# Fitting an antibody Fv to an acidic, partly hydrophobic site

The site on the DUF4926 domain-containing protein of Pseudomonas japonica posed a mixed chemical problem. Its strands displayed valines and leucines among glutamates, with more acidic residues in the adjoining loops. Covering nonpolar side chains is generally favorable, whereas stripping water from a carboxylate is costly unless another polar partner takes its place.

Target sequence: MFKEYDVVVAVNSLSDQVFPGCTGVVLLCLDSDHYEVEFVDGDGESLEVLTVSEAALELKEDSGQS

Starting Fv: VH: EVQLLESGPGLVKPSQTLSLTCTVSGGSVSSRFIRWSWIRQHPGKGLEWIGYIRRSGSTYYNPSLKSRVAMSVDTSKNQFSLTLSSVTAADTAVYYCARSVGQAAPLEIWGQGTLVTVSS VL: DIQMTQSPSSLSASVGDRVTIACRASQSVSHYLNWYQQKPGKAPKLLIYAASRLESGVPSRFSGSGSGTDFTLTISSVRPEDFATYFCQQSYSKTLTFGQGTKVDIK

The predicted pose of the binder on its target:
Amino acid sequence: MFKEYDVVVAVNSLSDQVFPGCTGVVLLCLDSDHYEVEFVDGDGESLEVLTVSEAALELKEDSGQS
Amino acid sequence: EVQLLESGPGLVKPSQTLSLTCTVSGGSVSSRFIRWSWIRQHPGKGLEWIGYIRRSGSTYYNPSLKSRVAMSVDTSKNQFSLTLSSVTAADTAVYYCARSVGQAAPLEIWGQGTLVTVSS
Amino acid sequence: DIQMTQSPSSLSASVGDRVTIACRASQSVSHYLNWYQQKPGKAPKLLIYAASRLESGVPSRFSGSGSGTDFTLTISSVRPEDFATYFCQQSYSKTLTFGQGTKVDIK
Repeated sequence: MFKEYDVVVAVNSLSDQVFPGCTGVVLLCLDSDHYEVEFVDGDGESLEVLTVSEAALELKEDSGQS
Repeated sequence: EVQLLESGPGLVKPSQTLSLTCTVSGGSVSSRFIRWSWIRQHPGKGLEWIGYIRRSGSTYYNPSLKSRVAMSVDTSKNQFSLTLSSVTAADTAVYYCARSVGQAAPLEIWGQGTLVTVSS
Repeated sequence: DIQMTQSPSSLSASVGDRVTIACRASQSVSHYLNWYQQKPGKAPKLLIYAASRLESGVPSRFSGSGSGTDFTLTISSVRPEDFATYFCQQSYSKTLTFGQGTKVDIK
């Protein structure tokens, strides 16, 4: 579903720092259902890199990768 | 396709400031999540990461060089730049600019490199 | 800083040989370990990221393995264009660090 470098948003609280609406970038697609995502704050600084399920994410910006 | 090209003086005298610019083409220096890095390679030796800058101007520098390094972004010219103050012969190296997407990602795109020699 | 140590520092191989290069991190870097190839006068080129994932356009004779502290780059059957210097690099920490390099020469 998601591709590497897709911009996504969390739809659930995923940690003490990552809440619904927090923006991230997909770094790795582990399988069709799980992704490593770097979540960032409003300044673009890294908050956490988390492994999350597809269901916890929504696409915000397509990476344009084929 | 994104391409990076380093430019600047090839020869710098000791105690002066080394200044380099990386010109980005095929993409924007203001791209989200991109870390724009500088790396150097001493003659016949390994690679040393100097630091990165983001589109906001936020930086993170290698602690070993932090006191002498500054970086900046010029969105109007689609460039990012490095200065290294108080240079010595130990700063002679090939300097590369490179980019990565996020913290944990590789340096996926590199410039061709530019040799800077620090000599009297 | 996380220290990256490669072994060997250099090796000689004949075309068709299997080549392995080891990289050890001073502390765990999980799978955030990358490999680069550098030919004389050229910039490093990404080969492998996330320990084992091949960058687009890289021949399948290259492979990577390992996690944590111990990693290996393998060239299953070396070709003339593979004679180069190889660097490992961790991207786990904010301060990126590289191994010292392994030069692969023709025997």

All structures and binding outcomes described here came from computation, and none was measured. A script chose each candidate's mutations and applied them to the incumbent, the best design so far. Binder residues are labelled heavy or light and numbered sequentially along each chain.

## 1. Light p.Tyr49Lys

With light p.Tyr49Lys, predicted target engagement was comparable to the incumbent's, and the starting design stayed. The framework tyrosine had hydrogen-bonded to target Glu4 and rested against it and Leu28. Lysine instead formed a salt bridge to Glu4 and a hydrogen bond to target Tyr5, apparently an even trade.

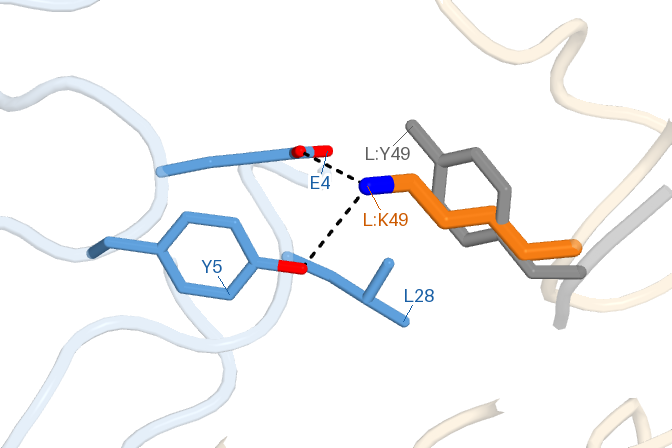
Light p.Tyr49Lys beside target Glu4, Tyr5 and Leu28, with the old side chain gray, the new one orange and target residues blue. In every panel, a dashed line is a polar contact in that particular model; only those that persist from model to model count as bonds in the text.

## 2. Light p.Tyr49Thr and p.Arg53Tyr

Light p.Tyr49Thr and p.Arg53Tyr were predicted to hinder binding severely and were dropped. Both original residues had leaned on target Leu28, with the tyrosine hydrogen-bonding to target Glu4 and the arginine to the Cys29 backbone. The candidate could not be placed reliably, leaving its contacts unknown.

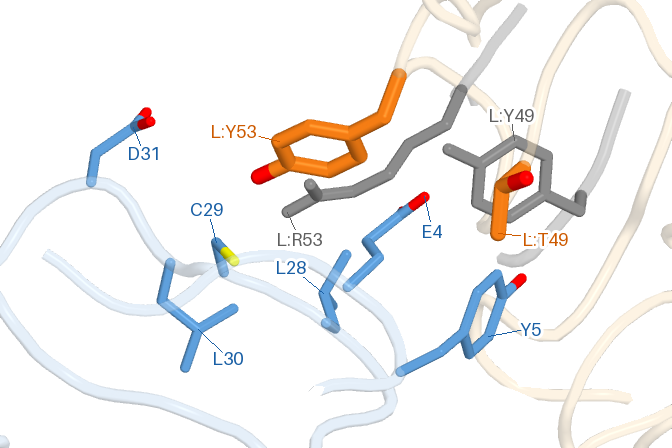
Light p.Tyr49Thr and p.Arg53Tyr near target Glu4, Leu28 and Cys29.

## 3. Heavy p.Arg32Gly and light p.His31Gly

The binder bearing heavy p.Arg32Gly and light p.His31Gly was modelled as sticking far worse than the incumbent. The arginine had paired with target Glu61, close to the like-charged Lys60, and the histidine had hydrogen-bonded to target Glu36. No dependable pose emerged; the glycines may have loosened the loops besides removing those bonds.

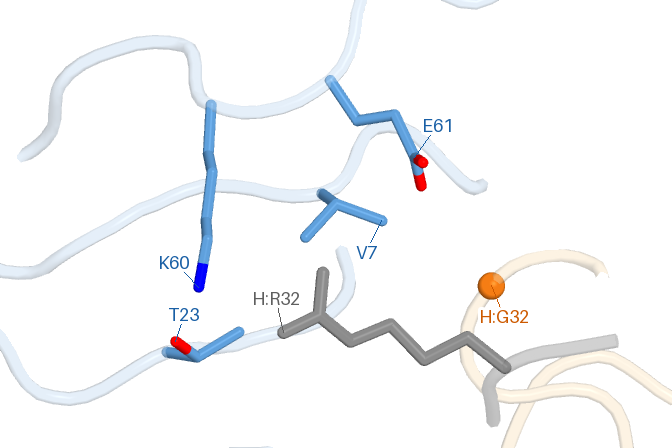
Heavy p.Arg32Gly near target Lys60 and Glu61.

## 4. Heavy p.Arg35Gln, light p.Tyr49Asn and light p.Ala50Val

With heavy p.Arg35Gln, light p.Tyr49Asn and light p.Ala50Val, affinity was expected to decrease. The arginine had made a salt bridge to target Glu38, the tyrosine had engaged Glu4 and Leu28, and the alanine had lain against Leu28. The new complex was too uncertain to assign a cause.

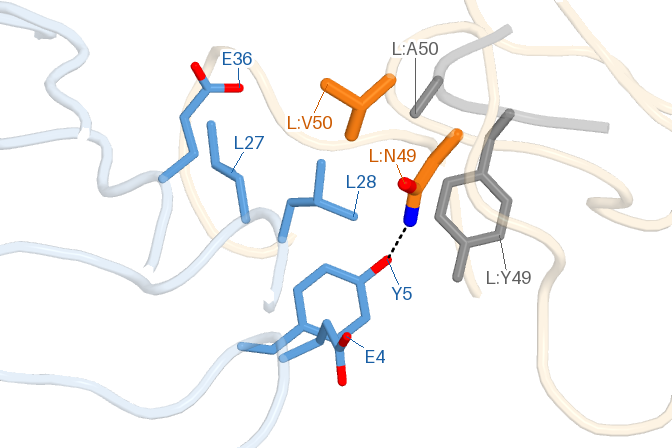
Light p.Tyr49Asn and p.Ala50Val near target Glu4, Leu27 and Leu28.

## 5. Heavy p.Ser58Asn

The candidate with heavy p.Ser58Asn was predicted to bind about as avidly as the incumbent, which remained. Serine had hydrogen-bonded to target Glu45, whereas asparagine only grazed target Asp43, suggesting that the bond contributed little.

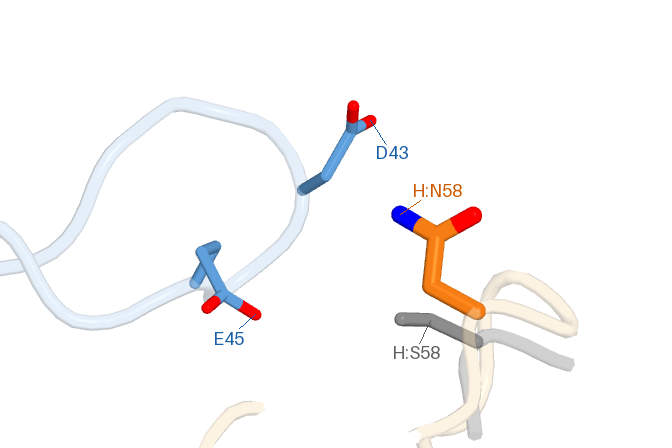
Heavy p.Ser58Asn beside target Asp43 and Glu45.

## 6. Heavy p.Arg32Thr and light p.Tyr32Trp

The heavy p.Arg32Thr, light p.Tyr32Trp variant was computed to bind far more strongly and became the incumbent. Tryptophan gave up the tyrosine's hydrogen bond to target Glu36 but extended its packing from that residue to Leu27, Leu28 and Val49. Threonine shed both the salt bridge to target Glu61 and the repulsion from Lys60, while heavy Ala104 gained a backbone hydrogen bond to target Glu38. Greater nonpolar burial plausibly helped, although neither mutation was tested alone.

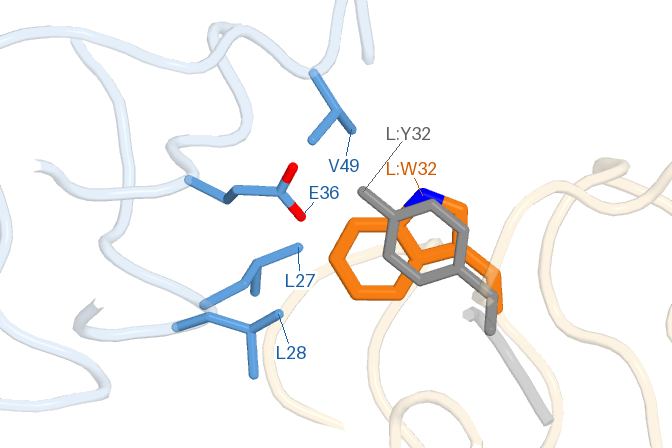
Light p.Tyr32Trp among target Leu27, Leu28, Glu36 and Val49.

## 7. Heavy p.Glu108Trp and light p.Ala50Leu

Heavy p.Glu108Trp with light p.Ala50Leu sharply reduced predicted engagement relative to the new incumbent. The glutamate had hydrogen-bonded to target Tyr5, and the alanine had fitted against target Leu28. The larger replacements may have crowded the interface, but there was no trustworthy pose to check.

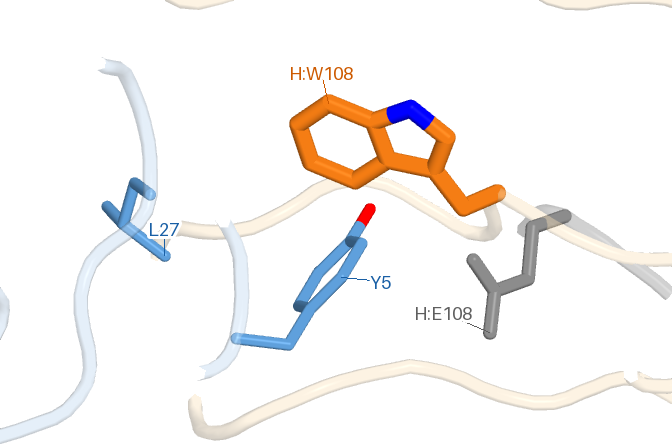
Heavy p.Glu108Trp near target Tyr5 and Leu27.

## 8. Light p.Trp32Pro

For this binder, light p.Trp32Pro was predicted to hinder binding greatly. It removed the indole covering target Leu27, Leu28, Glu36 and Val49, and the candidate found no convincing position. Proline probably could not span that patch and may also have distorted CDR-L1.

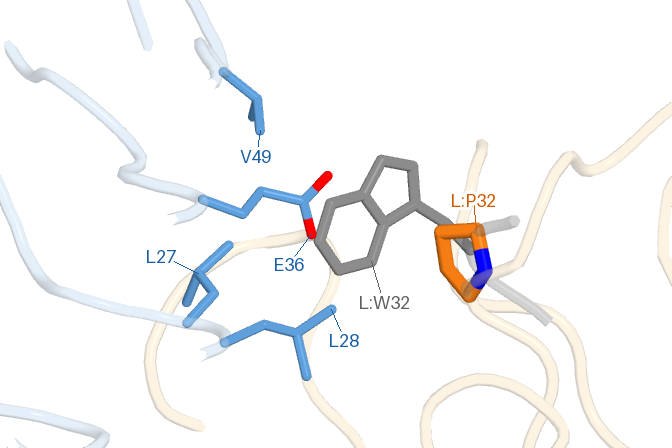
Light p.Trp32Pro near target Leu27, Leu28, Glu36 and Val49.

## 9. Heavy p.Gly102Leu

The binder bearing heavy p.Gly102Leu was modelled as sticking better than the incumbent and replaced it. Glycine had only brushed target Glu38, whereas leucine reached from CDR-H3 onto Val25, Glu38 and Val40. Heavy Arg35 also gained a hydrogen bond to target Ser46. These gains apparently outweighed heavy Phe33 leaving target Gly24 and Val40, and heavy Arg54 losing its bond to the target Gly44 backbone.

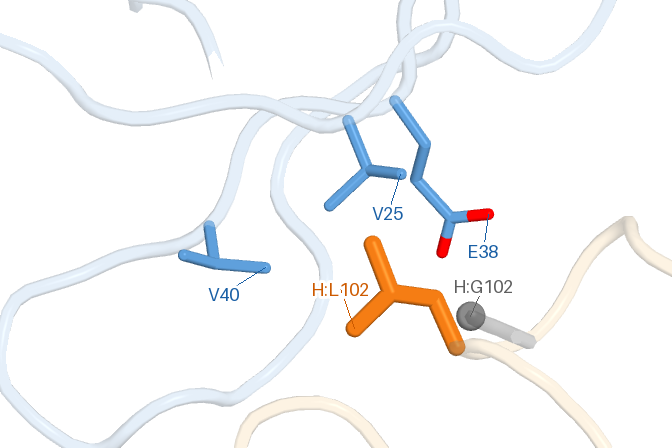
Heavy p.Gly102Leu beside target Val25, Glu38 and Val40.

## 10. Heavy p.Ala104Asn, light p.Trp32Tyr and light p.Lys94His

With heavy p.Ala104Asn, light p.Trp32Tyr and light p.Lys94His, affinity was expected to fall steeply. Asparagine kept the backbone bond to target Glu38, and histidine lost only a marginal contact with target Glu45. Tyrosine recovered its bond to target Glu36 but left Leu27, Leu28 and Val49, which seemed the likeliest cause, though it was not isolated.

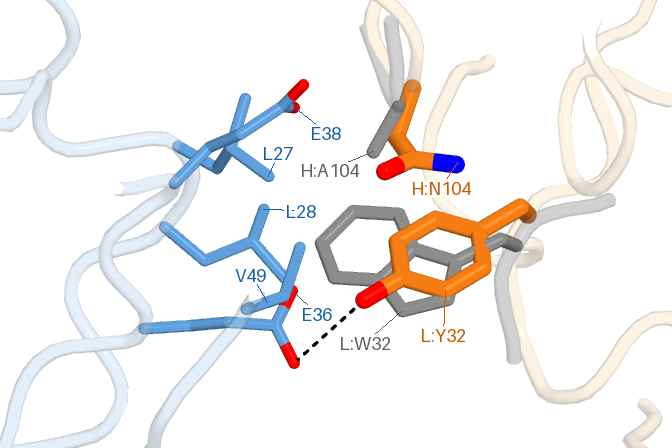
Light p.Trp32Tyr and heavy p.Ala104Asn near target Leu27, Leu28, Glu36, Glu38 and Val49.

## 11. Heavy p.Thr32Glu, p.Arg35His and p.Gln103Leu

The candidate with heavy p.Thr32Glu, p.Arg35His and p.Gln103Leu was predicted to bind more avidly, and all three mutations were carried forward. Glutamate replaced an unengaged threonine and sat near the like-charged target Glu61. Histidine lost the bond to target Ser46, and leucine kept the backbone bond to target Glu38. Light His31 went from bonding with target Glu36 to resting against it, and light Arg53 lost a salt bridge to target Glu4. These contacts did not explain the gain.

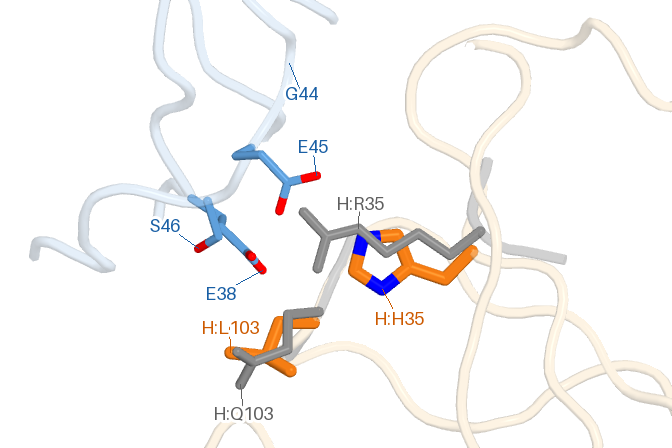
Heavy p.Gln103Leu and p.Arg35His near target Glu38, Glu45 and Ser46.

## 12. Heavy p.Arg54Gln, heavy p.Ala104Phe and light p.Tyr49Trp

The heavy p.Arg54Gln, heavy p.Ala104Phe, light p.Tyr49Trp variant was computed to bind about as strongly as the incumbent and was not kept. Glutamine exchanged a salt bridge with target Glu45 for a hydrogen bond, and phenylalanine added packing against target Glu38 and Val49. Tryptophan preserved the tyrosine's packing without its bond to target Glu4. Gains and losses may have cancelled.

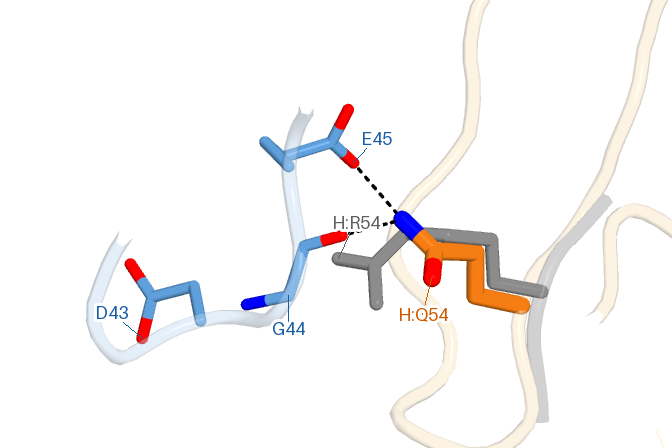
Heavy p.Arg54Gln beside target Asp43, Gly44 and Glu45.

## 13. Heavy p.Phe33Lys and p.Glu108Trp

Heavy p.Phe33Lys with p.Glu108Trp left predicted engagement far below the incumbent's. Phenylalanine had covered target Val7, Thr23 and Val25; lysine reached only the valines, bringing charge to a nonpolar patch. Tryptophan still touched target Tyr5 but lacked the glutamate's hydrogen bond. Either change could have been costly.

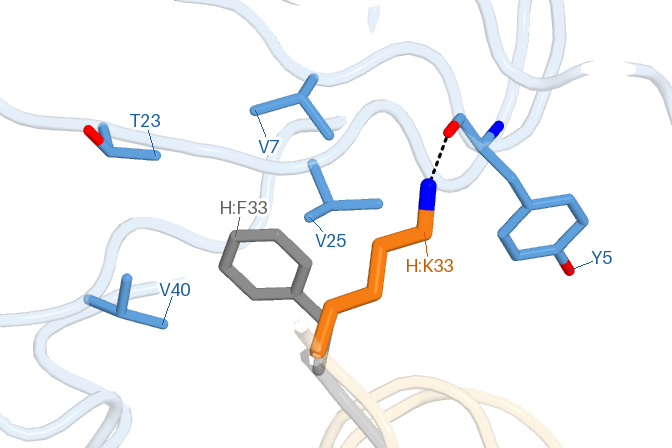
Heavy p.Phe33Lys near target Val7, Thr23 and Val25.

## 14. Heavy p.Leu103Ala and light p.Ala50Trp

Together, heavy p.Leu103Ala and light p.Ala50Trp were predicted to hinder binding severely. The new alanine retained the backbone bond to target Glu38, and tryptophan reached target Leu27 as well as Leu28. However, heavy Glu108 lost its hold on target Tyr5, suggesting that the added bulk shifted the neighboring interface.

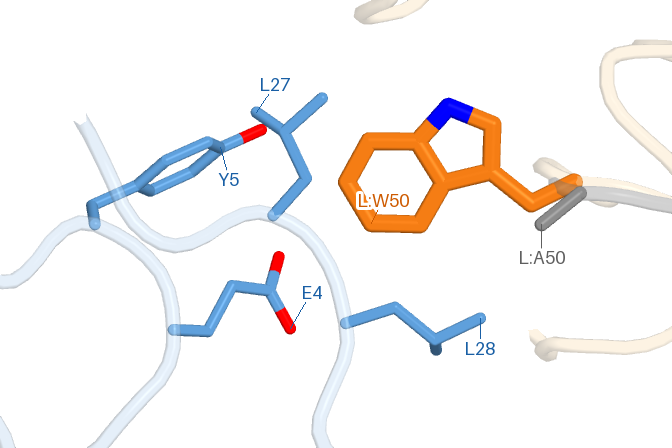
Light p.Ala50Trp near target Tyr5, Leu27 and Leu28.

## 15. Heavy p.Phe33Gln and p.Leu102Gly

The binder bearing heavy p.Phe33Gln and p.Leu102Gly was modelled as sticking far worse than the incumbent. Glutamine kept target Val7 but lost Thr23 and Val25, while glycine gave up the leucine's packing against target Val25, Glu38 and Val40. Heavy Glu108 also disengaged from target Tyr5. Reduced hydrophobic cover was a likely explanation.

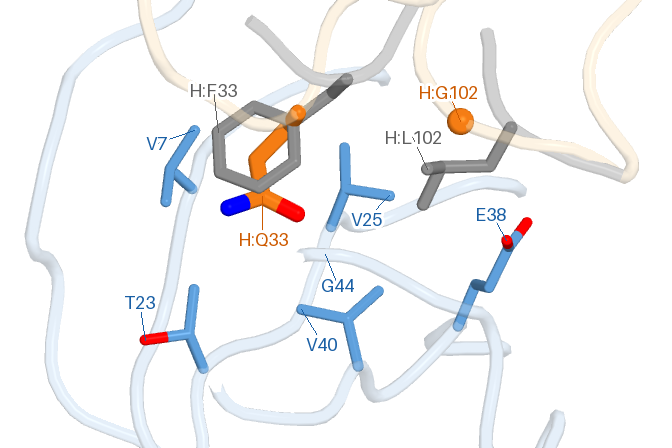
Heavy p.Phe33Gln and p.Leu102Gly near target Val7, Val25, Glu38 and Val40.

## 16. Heavy p.Ser58Gly, heavy p.Val101Leu and light p.Ala50Val

With heavy p.Ser58Gly, heavy p.Val101Leu and light p.Ala50Val, affinity was expected to decline. Glycine lost the bond to target Glu45, leucine extended its packing from target Tyr5 to Val25, and valine stayed on target Leu28. Meanwhile, light Trp32 left Leu28 and heavy Glu108 left Tyr5, so the larger side chains may have displaced their neighbors.

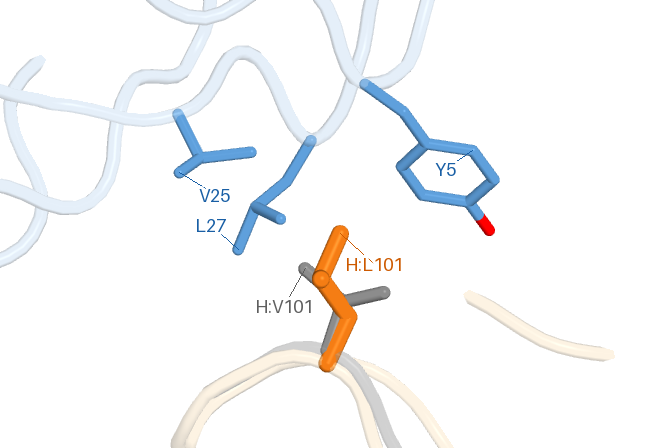
Heavy p.Val101Leu beside target Tyr5, Val25 and Leu27.

## 17. Light p.Tyr49Phe

The candidate with light p.Tyr49Phe was predicted to bind about as avidly as the incumbent, which stayed. Phenylalanine remained against target Leu28 but no longer engaged Glu4, implying that the tyrosine's hydroxyl was dispensable.

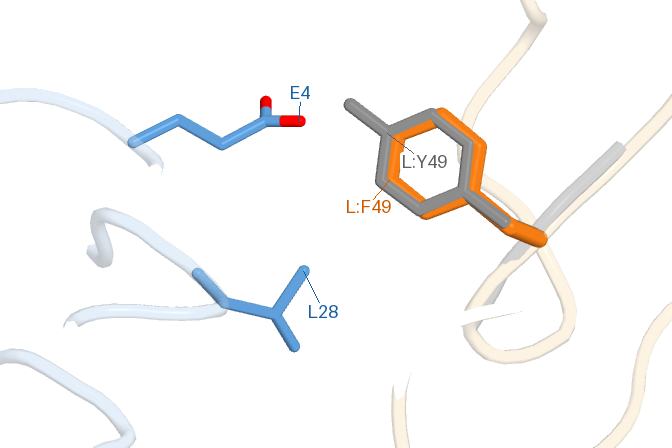
Light p.Tyr49Phe beside target Glu4 and Leu28.

## 18. Heavy p.Leu102Gly

The heavy p.Leu102Gly variant was computed to bind far less strongly than the incumbent. Leucine's packing against target Val25, Glu38 and Val40 shrank to a glancing contact with Glu38. Heavy Phe33 picked up target Gly24 and Val40, and heavy Val101 reached Val25, but these neighbors apparently could not compensate.

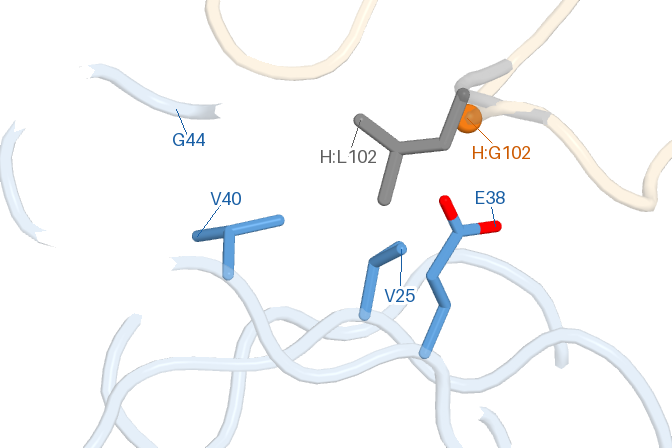
Heavy p.Leu102Gly beside target Val25, Glu38 and Val40.

## The resulting design and what the target favored

Candidate 11 was best overall, with a confidently modelled interface and far better predicted binding than the start. It carried heavy p.Arg32Glu, p.Arg35His, p.Gly102Leu and p.Gln103Leu, plus light p.Tyr32Trp.

Final Fv: VH: EVQLLESGPGLVKPSQTLSLTCTVSGGSVSSEFIHWSWIRQHPGKGLEWIGYIRRSGSTYYNPSLKSRVAMSVDTSKNQFSLTLSSVTAADTAVYYCARSVLLAAPLEIWGQGTLVTVSS VL: DIQMTQSPSSLSASVGDRVTIACRASQSVSHWLNWYQQKPGKAPKLLIYAASRLESGVPSRFSGSGSGTDFTLTISSVRPEDFATYFCQQSYSKTLTFGQGTKVDIK

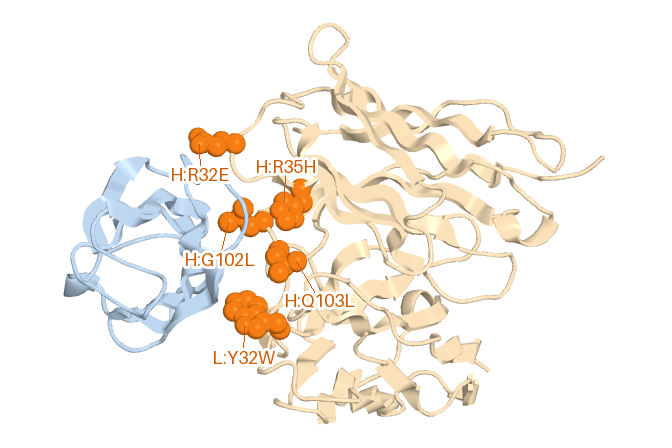
The whole final complex, with the target pale blue, the binder pale orange and side chains differing from the start shown as orange spheres.

The predictions favored large hydrophobic side chains over the target's strands. The clearest case was heavy Leu102 on target Val25, Glu38 and Val40, followed by light Trp32 on target Leu27, Leu28, Glu36 and Val49. Heavy Phe33, on target Val7, Thr23 and Val25, fitted the pattern, although it was only changed alongside other residues.

Polar contacts surrounded this core. The backbone of heavy residues 103 and 104 bonded to target Glu38, and heavy Glu108 to target Tyr5. Heavy Tyr52, Arg54 and Ser58 and light Lys94 all met target Glu45. Some polar bonds appeared negotiable, since heavy position 58 tolerated asparagine and light position 49 accepted lysine or phenylalanine.

The predictions argued most directly against glycine at heavy 102 and proline at light 32. On the weaker evidence of combined mutations, they also disfavored polar residues at heavy 33, tryptophan at heavy 108, short polar residues at light 49 and bulkier replacements for light Ala50.